# Mutating a nanobody against a DUF1806 family protein

The target was a DUF1806 family protein from Staphylococcaceae.

Target sequence: MGLKRIDEAEVQRLLDAHKNEPVYLYAEVTSGVYASHNDDTKFNAGTFVRNVQITYTEGTLKGGGNFEYRVGLKLDNDGWVYVTGLSHYTVEDGVFILHGIDHDGKLAAALEISREKLKK

Starting nanobody, numbered sequentially along the chain: QVQLQESGGGLVQPGGSLRLSCAASGSVSRNNLMGWYRQTPGNQRELVATIAYDGSTSYADSLKGRFTISRENAENTVYLQMNSLKPEDTAIYYCKYFQVSRGMKESDYWGQGTQVTVSS

Structure prediction before any mutation:
């Protein structure tokens, strides 16, 4: 499968297909990391989650139309995973992958869900 | 290493049409987003249109309806059909190839640009 614009029905089906079982999560969101070199009013900030095992009971895709997509995962321990700024998806080697590609064509977010530990 | 070969620019009268082409070769991936940007002297490059591997498109609002982006995946080639051309469309048009992979790995490649001149 190649890179696709988020299809609401297909992405929601993929989220539902991974619920209620242990999965490995990758999540990375950057804000201002590259922009801080060009605008000193911006903060460099980022977050990383890799190979954390979770079980979510509810996965929800929100957004669409003129808005970027967001994913919320409600965990079985009352926790939440929430990633915004998503625009594209693919499935690669059994890994469900969402990417946030901004209007300047730069990668700003990634969310990966896998039944197997993510290789690196 | 991805190489881009652009063609199709030139001189055209107002109201005329041109079709730009950009062929990607080398280490291409299905996880790509291709597009066209344009630049006038003294200004930043601006987005014209993008197309994902599945054919889903995005356009700059001001160009909606006059320009159409399409792609042929068998040849890794993207096209920009420009209709009803106006003098303000005069610019250097750049092809961009953007590729993502697992995690936050990304790369982009730019063509050398092709001149489009709309003049009577």
């Amino acid at each position: 499968m190649g890179l696709k614009r988020i299809d609401e029905a297909e992405v929601q089906r993929l989220l539902d297909a991974h619920k209620n079982e242990p999965v490995y999560l990758y999540a990375e969101v950057t804000s201002g990391v590259y922009a801080s070199h060009n605008d000193d009013t911006k903060f460099n900030a980022g977050t990383f989650v890799r190979n954390v095992q979770i079980t979510y009971t509810e996965g929800t895709l929100k957004g669409g139309g003129n808005f970027e997509y967001r994913v919320g995962l409600k965990l079985d321990n009352d926790g939440w995973v929430y990633v915004t700024g998503l625009s594209h998806y693919t499935v690669e080697d059994g890994v469900f992958i969402l990417h946030g590609i901004d209007h300047d064509g730069k990668l700003a977010a990634a969310l990966e869900i896998s039944r197997e530990k993510l290789k690196k | 290493q991805v190489q881009l070969q652009e063609s199709g620019g030139g001189l055209v009268q107002p109201g005329g049409s041109l079709r730009l082409s950009c062929a990607a070769s080398g280490s291409v991936s299905r996880n790509n987003l291709m597009g066209w940007y344009r630049q006038t002297p003294g200004n930043q490059r601006e987005l014209v249109a993008t197309i994902a591997y599945d054919g889903s498109t995005s356009y700059a609002d001001s160009l909606k309806g006059r320009f159409t982006i399409s792609r042929e995946n068998a040849e890794n080639t993207v096209y920009l059909q420009m209709n009803s051309l106006k003098p303000e469309d005069t610019a250097i048009y750049y092809c961009k190839y953007f590729q993502v992979s697992r995690g936050m790995k990304e790369s982009d490649y730019w063509g050398q640009g092709t001149q489009v001149t709309v003049s009577s």

All structures and binding outcomes here are predictions from computer models of the complex, not measurements.

## Round 1: Thr57 to Pro

Given Thr57 to Pro in CDR2, the binder was predicted to bind better than the starting design. Threonine had made no lasting contact, whereas proline's backbone hydrogen-bonded to the target's Arg5. The binder's Leu33 also settled against target Ile101. Neither contact involved the proline ring, so the benefit may have been indirect. This variant became the reference.

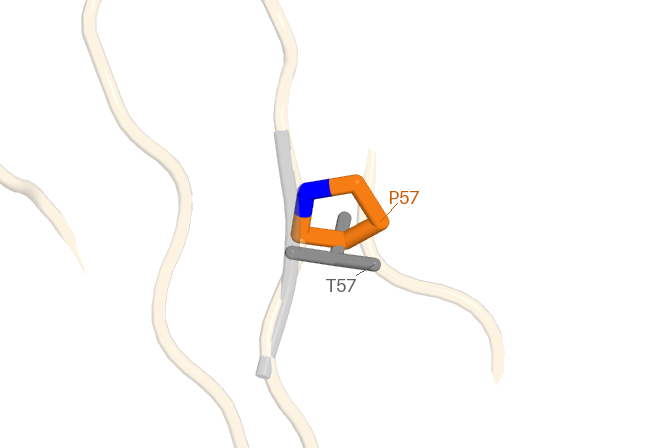
Thr57 to Pro, with the old side chain gray and the new one orange; target residues are blue in close-ups, but none is near enough to appear here. The close-ups each come from a single predicted structure, whose polar contacts are dashed; the text counts only contacts that most of the models share.

## Round 2: Phe98 to Pro

The predicted effect of Phe98 to Pro in CDR3 was strongly negative. The phenyl ring had rested against the target's Ile101, Gly105, Lys106 and Leu107, and the variant could not be placed reliably on the target. Proline removes much of that nonpolar surface and constrains the backbone, either of which could have mattered. Phe98 stayed.

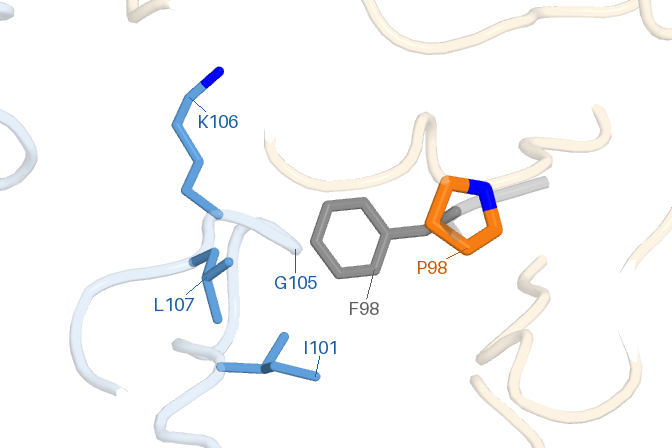
Phe98 to Pro, overlaid on the earlier design's pose, with target Ile101, Gly105, Lys106 and Leu107.

## Round 3: Asn32 to Gln, Ala52 to Leu and Lys105 to Arg

Here was the deal with the Asn32 to Gln, Ala52 to Leu and Lys105 to Arg variant: it was predicted to bind better. In CDR2, Ala52 had only grazed the target's Leu3, Lys4, Arg5 and His88, and the longer leucine packed against them. Positions 32 and 105 remained peripheral.

The binder also gained a salt bridge from Asp54 to target Lys4 and hydrogen bonds from Ser56 to target Arg5 and Tyr37 to target Asp104, while Leu33 and Tyr53 lost packing. Leucine filling spare room is a plausible explanation, though it was not tested alone. All three mutations entered the reference.

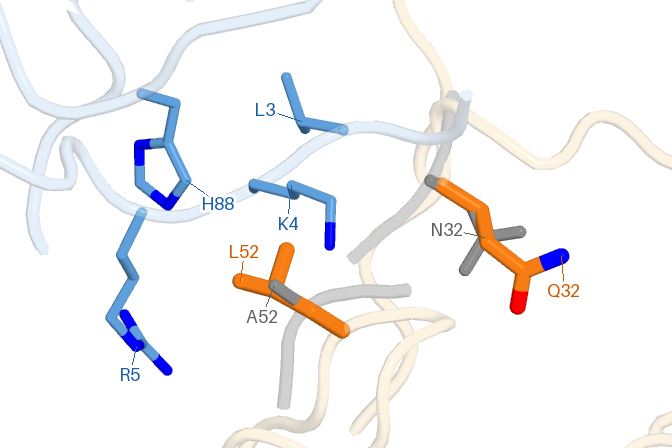
Ala52 to Leu and Asn32 to Gln, with target Leu3, Lys4, Arg5 and His88.

## Round 4: Arg102 to Lys

Swapping Arg102 to Lys in CDR3 left a much weaker predicted binder. Arginine had lain across the target's Glu92, Val95 and Ile97 and formed a salt bridge with Glu112. Lysine kept the charge but gave no trustworthy binding arrangement, suggesting that arginine's reach and flat, hydrogen-bonding tip mattered too. Arg102 was kept.

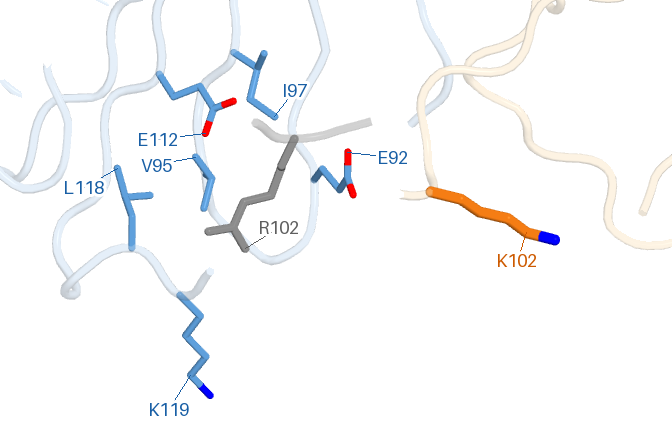
Arg102 to Lys, overlaid on the earlier design's pose, with target residues including Glu92, Val95, Ile97 and Glu112.

## Round 5: Glu106 to Tyr

With Glu106 to Tyr in CDR3, the binder was expected to bind better. Glutamate had packed against the target's Leu107, and tyrosine kept that contact while reaching target Tyr34. An aromatic ring probably suits these neighbors better than a carboxylate does. The binder's Ser101 and Gly103 also gained backbone hydrogen bonds to target His99. Tyr106 joined the reference.

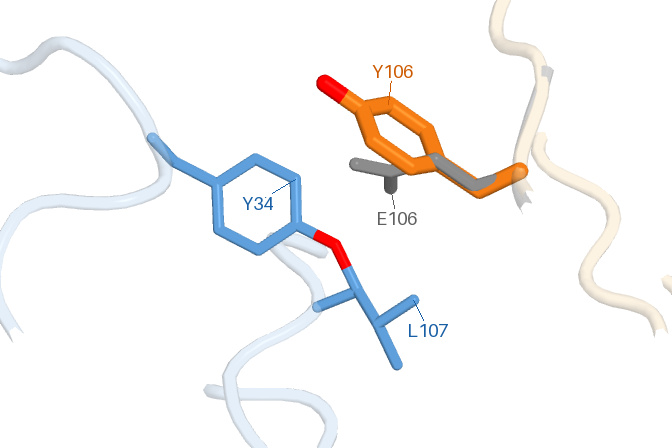
Glu106 to Tyr, with target Tyr34 and Leu107.

## Round 6: Asn31 to Trp and Leu52 to Ile

The computed effect of Asn31 to Trp with Leu52 to Ile was negative. In CDR1, Asn31 had hydrogen-bonded to the target's Leu3 backbone and Glu92. Tryptophan traded those bonds for packing on target Thr90, Glu92, Ile97 and His99. Isoleucine, which branches closer to the backbone than leucine, held target Lys4 and Arg5 but lost Leu3 and His88. Either loss could have hurt, and neither mutation was kept.

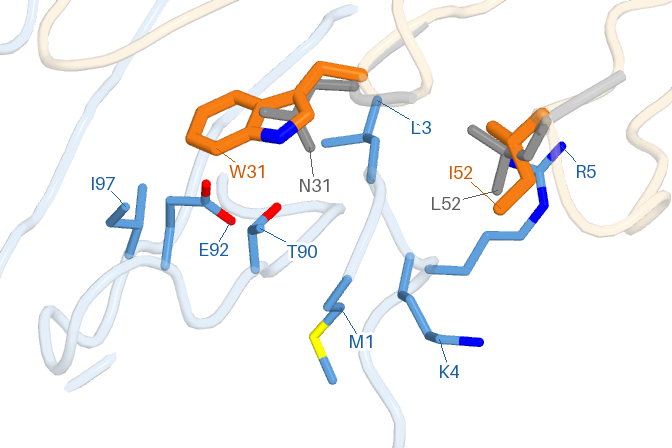
Asn31 to Trp and Leu52 to Ile, with target residues including Leu3, Lys4, Arg5, Thr90, Glu92 and Ile97.

## Round 7: Gln32 to Pro and Phe98 to Ser

The story with Gln32 to Pro and Phe98 to Ser was far worse predicted binding. No convincing complex emerged. Gln32 had only brushed the target's Leu3, while Phe98 had packed against Ile101 and Leu107. Losing the ring fits round 2, but proline could also have distorted CDR1. The reference stood.

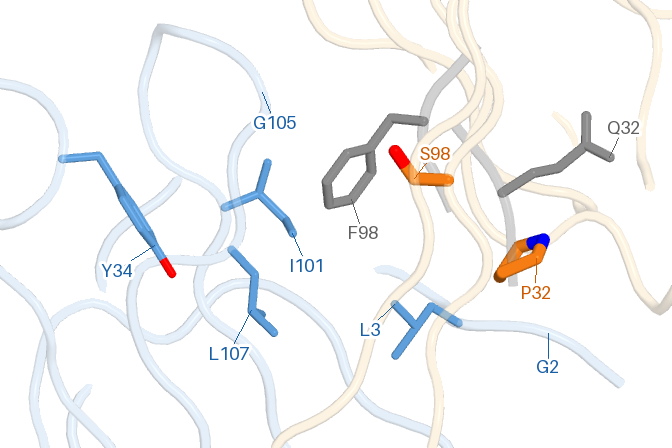
Phe98 to Ser and Gln32 to Pro, with target residues including Leu3, Ile101 and Leu107.

## Round 8: Asn31 to Trp

Swapping in Asn31 to Trp alone made a weaker predicted binder. Tryptophan again lay against the target's Thr90, Glu92 and Ile97, without asparagine's hydrogen bonds to Leu3 and Glu92. This mutation was therefore harmful even without Ile52, apparently because the added surface did not repay the lost bonds. Asn31 stayed.

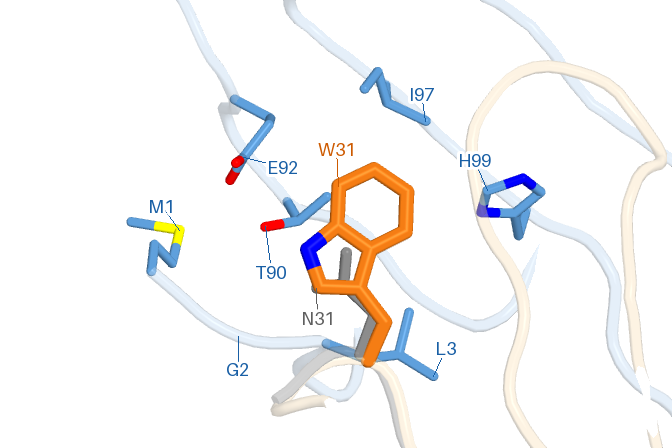
Asn31 to Trp, with target residues including Leu3, Thr90, Glu92 and Ile97.

## Round 9: Asn31 to Arg and Asp108 to Trp

Given Asn31 to Arg and Asp108 to Trp, the binder was predicted to bind worse. Arginine formed a salt bridge with the target's Glu92 and packed on Gly2 and Leu3 but, like tryptophan, lacked the hydrogen bond to the Leu3 backbone. CDR3 position 108 had no persistent contact before or after.

Elsewhere, binder Leu47 met target His103, but Phe98 lost target Leu107 and Gly103 lost its bond to target His99. The result fit a preference for asparagine at 31 without isolating it, and both mutations were dropped.

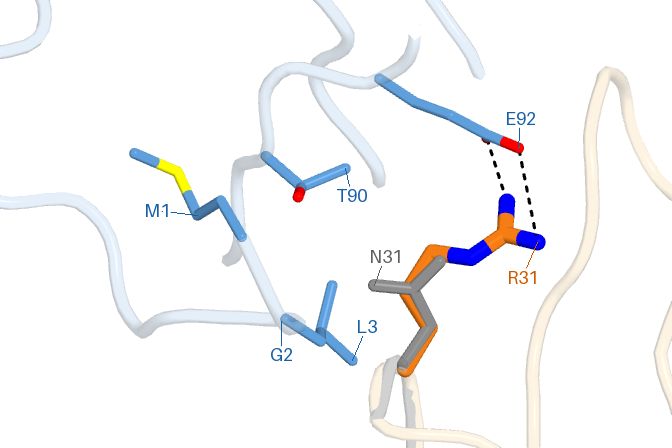
Asn31 to Arg, with target residues including Gly2, Leu3 and Glu92.

## Round 10: Leu52 to Ile, Asp54 to Tyr and Tyr106 to Ser

The modeled effect of Leu52 to Ile, Asp54 to Tyr and Tyr106 to Ser was strongly negative. The mutations reshaped the side chain beside the target's Leu3 and His88, removed the charge paired with Lys4, and took away the ring against Tyr34 and Leu107. With no dependable model of the complex, the blame could not be divided. None was retained.

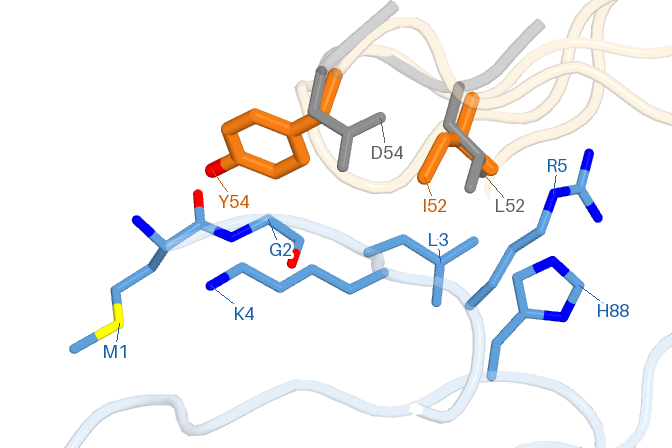
Leu52 to Ile and Asp54 to Tyr, with target residues including Leu3, Lys4, Arg5 and His88.

## Round 11: Pro57 to Ala and Gly103 to Leu

As for Pro57 to Ala with Gly103 to Leu, predicted binding was about the same. Pro57 by now only skimmed the target's Arg5, as did alanine. In CDR3, leucine kept glycine's backbone bond to target Glu112, exchanged the one to His99 for one to Tyr26, and packed against Tyr26 and Lys120.

Binder Asn31 and Ser101 gained bonds to target Thr90 and Glu92, respectively, but the Asp54 salt bridge, Ser101's bond to target His99 and some Arg102 packing disappeared. Gains and losses may have canceled. The reference was unchanged.

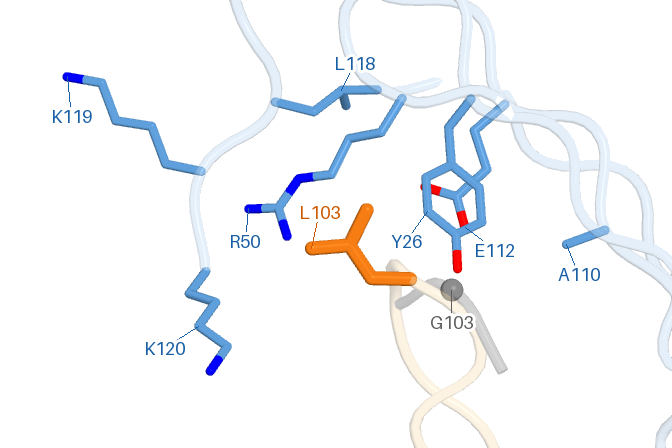
Gly103 to Leu, with target residues including Tyr26, Glu112 and Lys120.

## Round 12: Ser101 to Ala

Swapping Ser101 to Ala in CDR3 left an about equally good predicted binder. Serine's backbone had hydrogen-bonded to the target's His99, whereas alanine made only glancing contact. Neither that bond nor the hydroxyl seemed essential, but with nothing gained, Ser101 stayed.

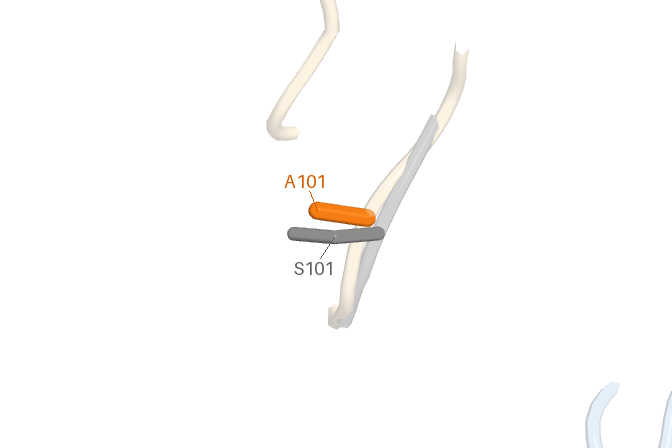
Ser101 to Ala, with no target residue near enough to be drawn.

## Round 13: Arg105 to Gln

With Arg105 to Gln in CDR3, the binder was expected to bind no differently. Arginine had sat near the target's Lys120, another positive charge. Neutral glutamine removed that pairing and lightly touched target Leu107. Any repulsion had probably been mild, and Arg105 remained.

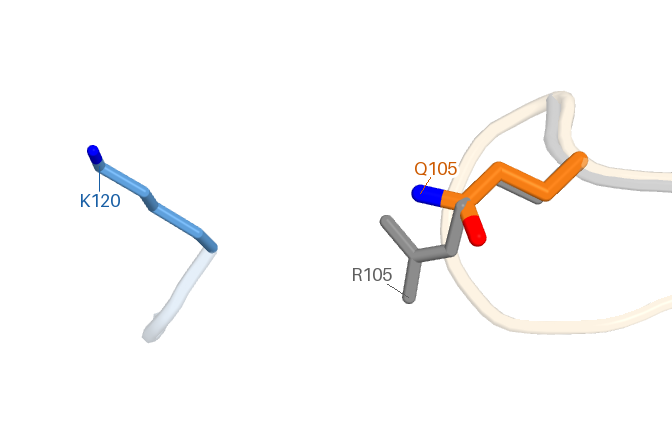
Arg105 to Gln, with target Lys120.

## Round 14: Asp54 to Asn, Phe98 to Thr and Tyr106 to His

The predicted effect of Asp54 to Asn, Phe98 to Thr and Tyr106 to His was strongly negative. Uncharged asparagine gave up the salt bridge to the target's Lys4. Threonine lost Ile101 and Leu107 and merely grazed Gly105, while histidine kept Leu107 but lost Tyr34. The backbone bonds from binder Ser101 and Gly103 to target His99 also went. Losing Phe98 was again a suspect, though not the only one. The variant was discarded.

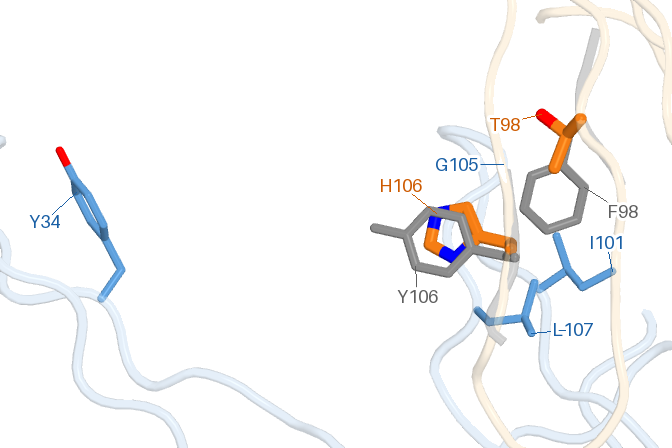
Phe98 to Thr and Tyr106 to His, with target Tyr34, Ile101, Gly105 and Leu107.

## Round 15: Val100 to Leu and Met104 to Phe

Here was the deal with Val100 to Leu and Met104 to Phe, both in CDR3: predicted binding was far worse. Leucine kept valine's contacts with the target's Leu3, His99 and Leu107. Phenylalanine kept methionine's with Glu28 and Leu107 through Ala110, and added Tyr26.

However, binder Ser101 and Gly103 lost their bonds to target His99, and Arg102 lost its packing on target Glu112. The extra bulk of one or both side chains may have displaced the loop between them. Neither was kept.

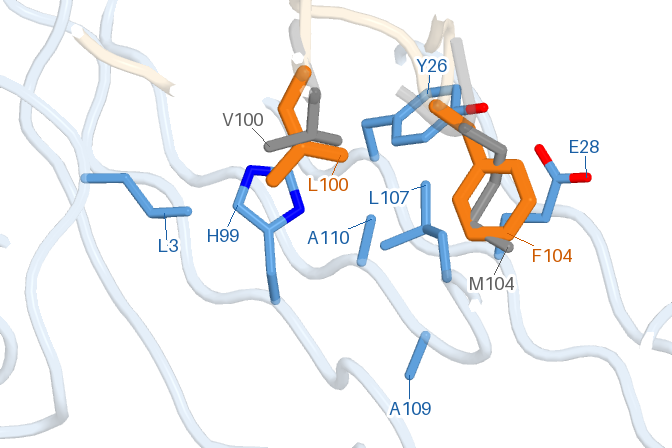
Met104 to Phe and Val100 to Leu, with target residues including Leu3, Tyr26, Glu28, His99 and Leu107.

## Round 16: Ser56 to Asp, Arg102 to Trp and Arg105 to Tyr

Swapping in Ser56 to Asp, Arg102 to Trp and Arg105 to Tyr left a much weaker predicted binder. In CDR2, aspartate replaced serine's hydrogen bonds to the target's Arg5 with a salt bridge. Tryptophan kept target Ile97 and reached Lys119 and Lys120, but lost Val95 and the Glu112 salt bridge. Tyr105 found no stable partner.

Binder Asn31 gained target Thr90, while Phe98 lost target Ile101. Given round 4, removing Arg102 was the likeliest cause. The reference held.

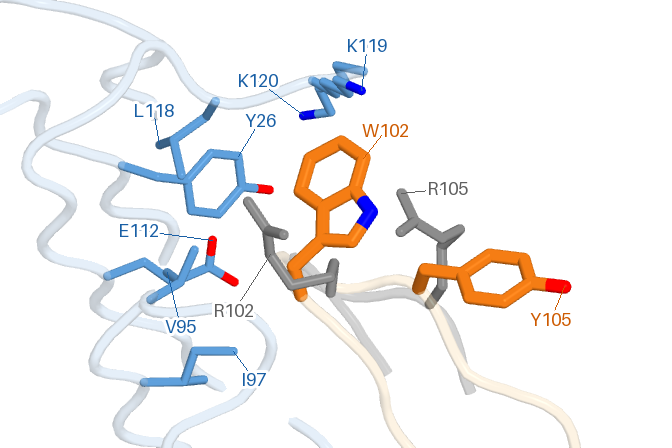
Arg102 to Trp and Arg105 to Tyr, with target residues including Val95, Ile97, Glu112, Lys119 and Lys120.

## Round 17: Arg30 to Ile, Leu33 to Phe and Leu52 to Ile

Given Arg30 to Ile, Leu33 to Phe and Leu52 to Ile, the binder was predicted to bind far worse. In CDR1, Arg30's backbone had hydrogen-bonded to that of the target's Leu3, whereas Ile30 simply packed against Gly2. Leu33 had only grazed target Ile101, and phenylalanine packed on it, Leu3 and His88. Ile52 lost target Leu3 and Arg5, although binder Asn31 gained packing on Leu3.

The broken backbone pairing, looser CDR2 packing or an oversized ring could each have contributed. All three mutations were dropped.

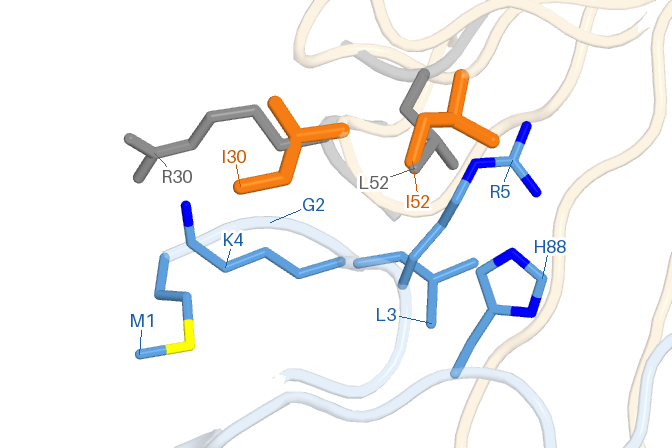
Leu52 to Ile and Arg30 to Ile, with target residues including Gly2, Leu3, Lys4, Arg5 and His88.

## Round 18: Leu33 to Ile and Asp108 to Glu

The computed effect of Leu33 to Ile with Asp108 to Glu was positive. Where leucine had hardly reached the target's Ile101, isoleucine packed against Leu3, His88 and Ile101. Position 108 still had no persistent contact. Binder Leu52 lost target Leu3, and Phe98 lost target Leu107.

Phe33 had touched the same residues as Ile33, so isoleucine may offer that packing with less crowding, though neither was tested alone. Both mutations were carried forward.

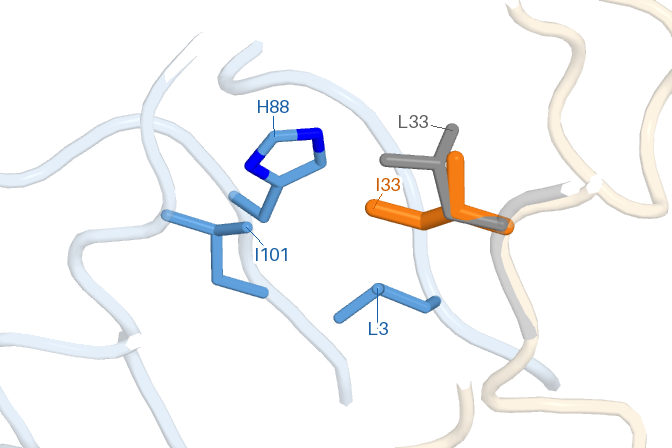
Leu33 to Ile, with target Leu3, His88 and Ile101.

## The resulting design

The round 18 variant was the best overall, with a confidently modeled interface and far better predicted binding than the start. It carried Asn32 to Gln, Leu33 to Ile, Ala52 to Leu, Thr57 to Pro, Lys105 to Arg, Glu106 to Tyr and Asp108 to Glu.

Final sequence: QVQLQESGGGLVQPGGSLRLSCAASGSVSRNQIMGWYRQTPGNQRELVATILYDGSPSYADSLKGRFTISRENAENTVYLQMNSLKPEDTAIYYCKYFQVSRGMRYSEYWGQGTQVTVSS

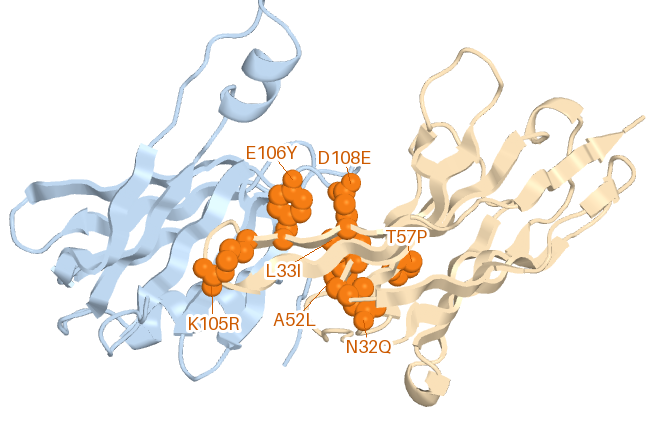
The whole final complex, with the target pale blue, the binder pale orange and side chains that differ from the start as orange spheres.

## What this target wants

The predictions favored a CDR3 fitted closely to the target's strands and the loop holding Leu107. The clearest preferences were binder Arg102, across target Val95 and Ile97 and paired with Glu112, and the ring of Phe98 against target Ile101. Tyrosine beat glutamate at binder position 106, beside target Leu107. The best design also kept the moderately sized, nonpolar Val100 and Met104, with Gly103's backbone bonded to target His99 and Glu112.

At the target's N-terminal loop, the predictions favored hydrogen bonds backed by aliphatic packing. Binder Arg30 paired backbones with target Leu3, the small amide of Asn31 bridged Leu3 and Glu92, and Ser56 bonded to Arg5. Binder Ile33 and Leu52 packed around target His88, though both arrived with other mutations. Binder Tyr37 and Lys96 added bonds to the backbone of target His103 and Asp104, respectively.

The models argued against replacing the binder's Phe98 or Arg102, putting long or bulky side chains at 31, and enlarging 100 and 104 together. Isoleucine at 52 appeared only in poorer variants, but never alone. Alanine at 101 and glutamine at 105 were tolerated. Across the rounds, extra contact often failed to improve predicted binding when it came at the cost of existing hydrogen bonds.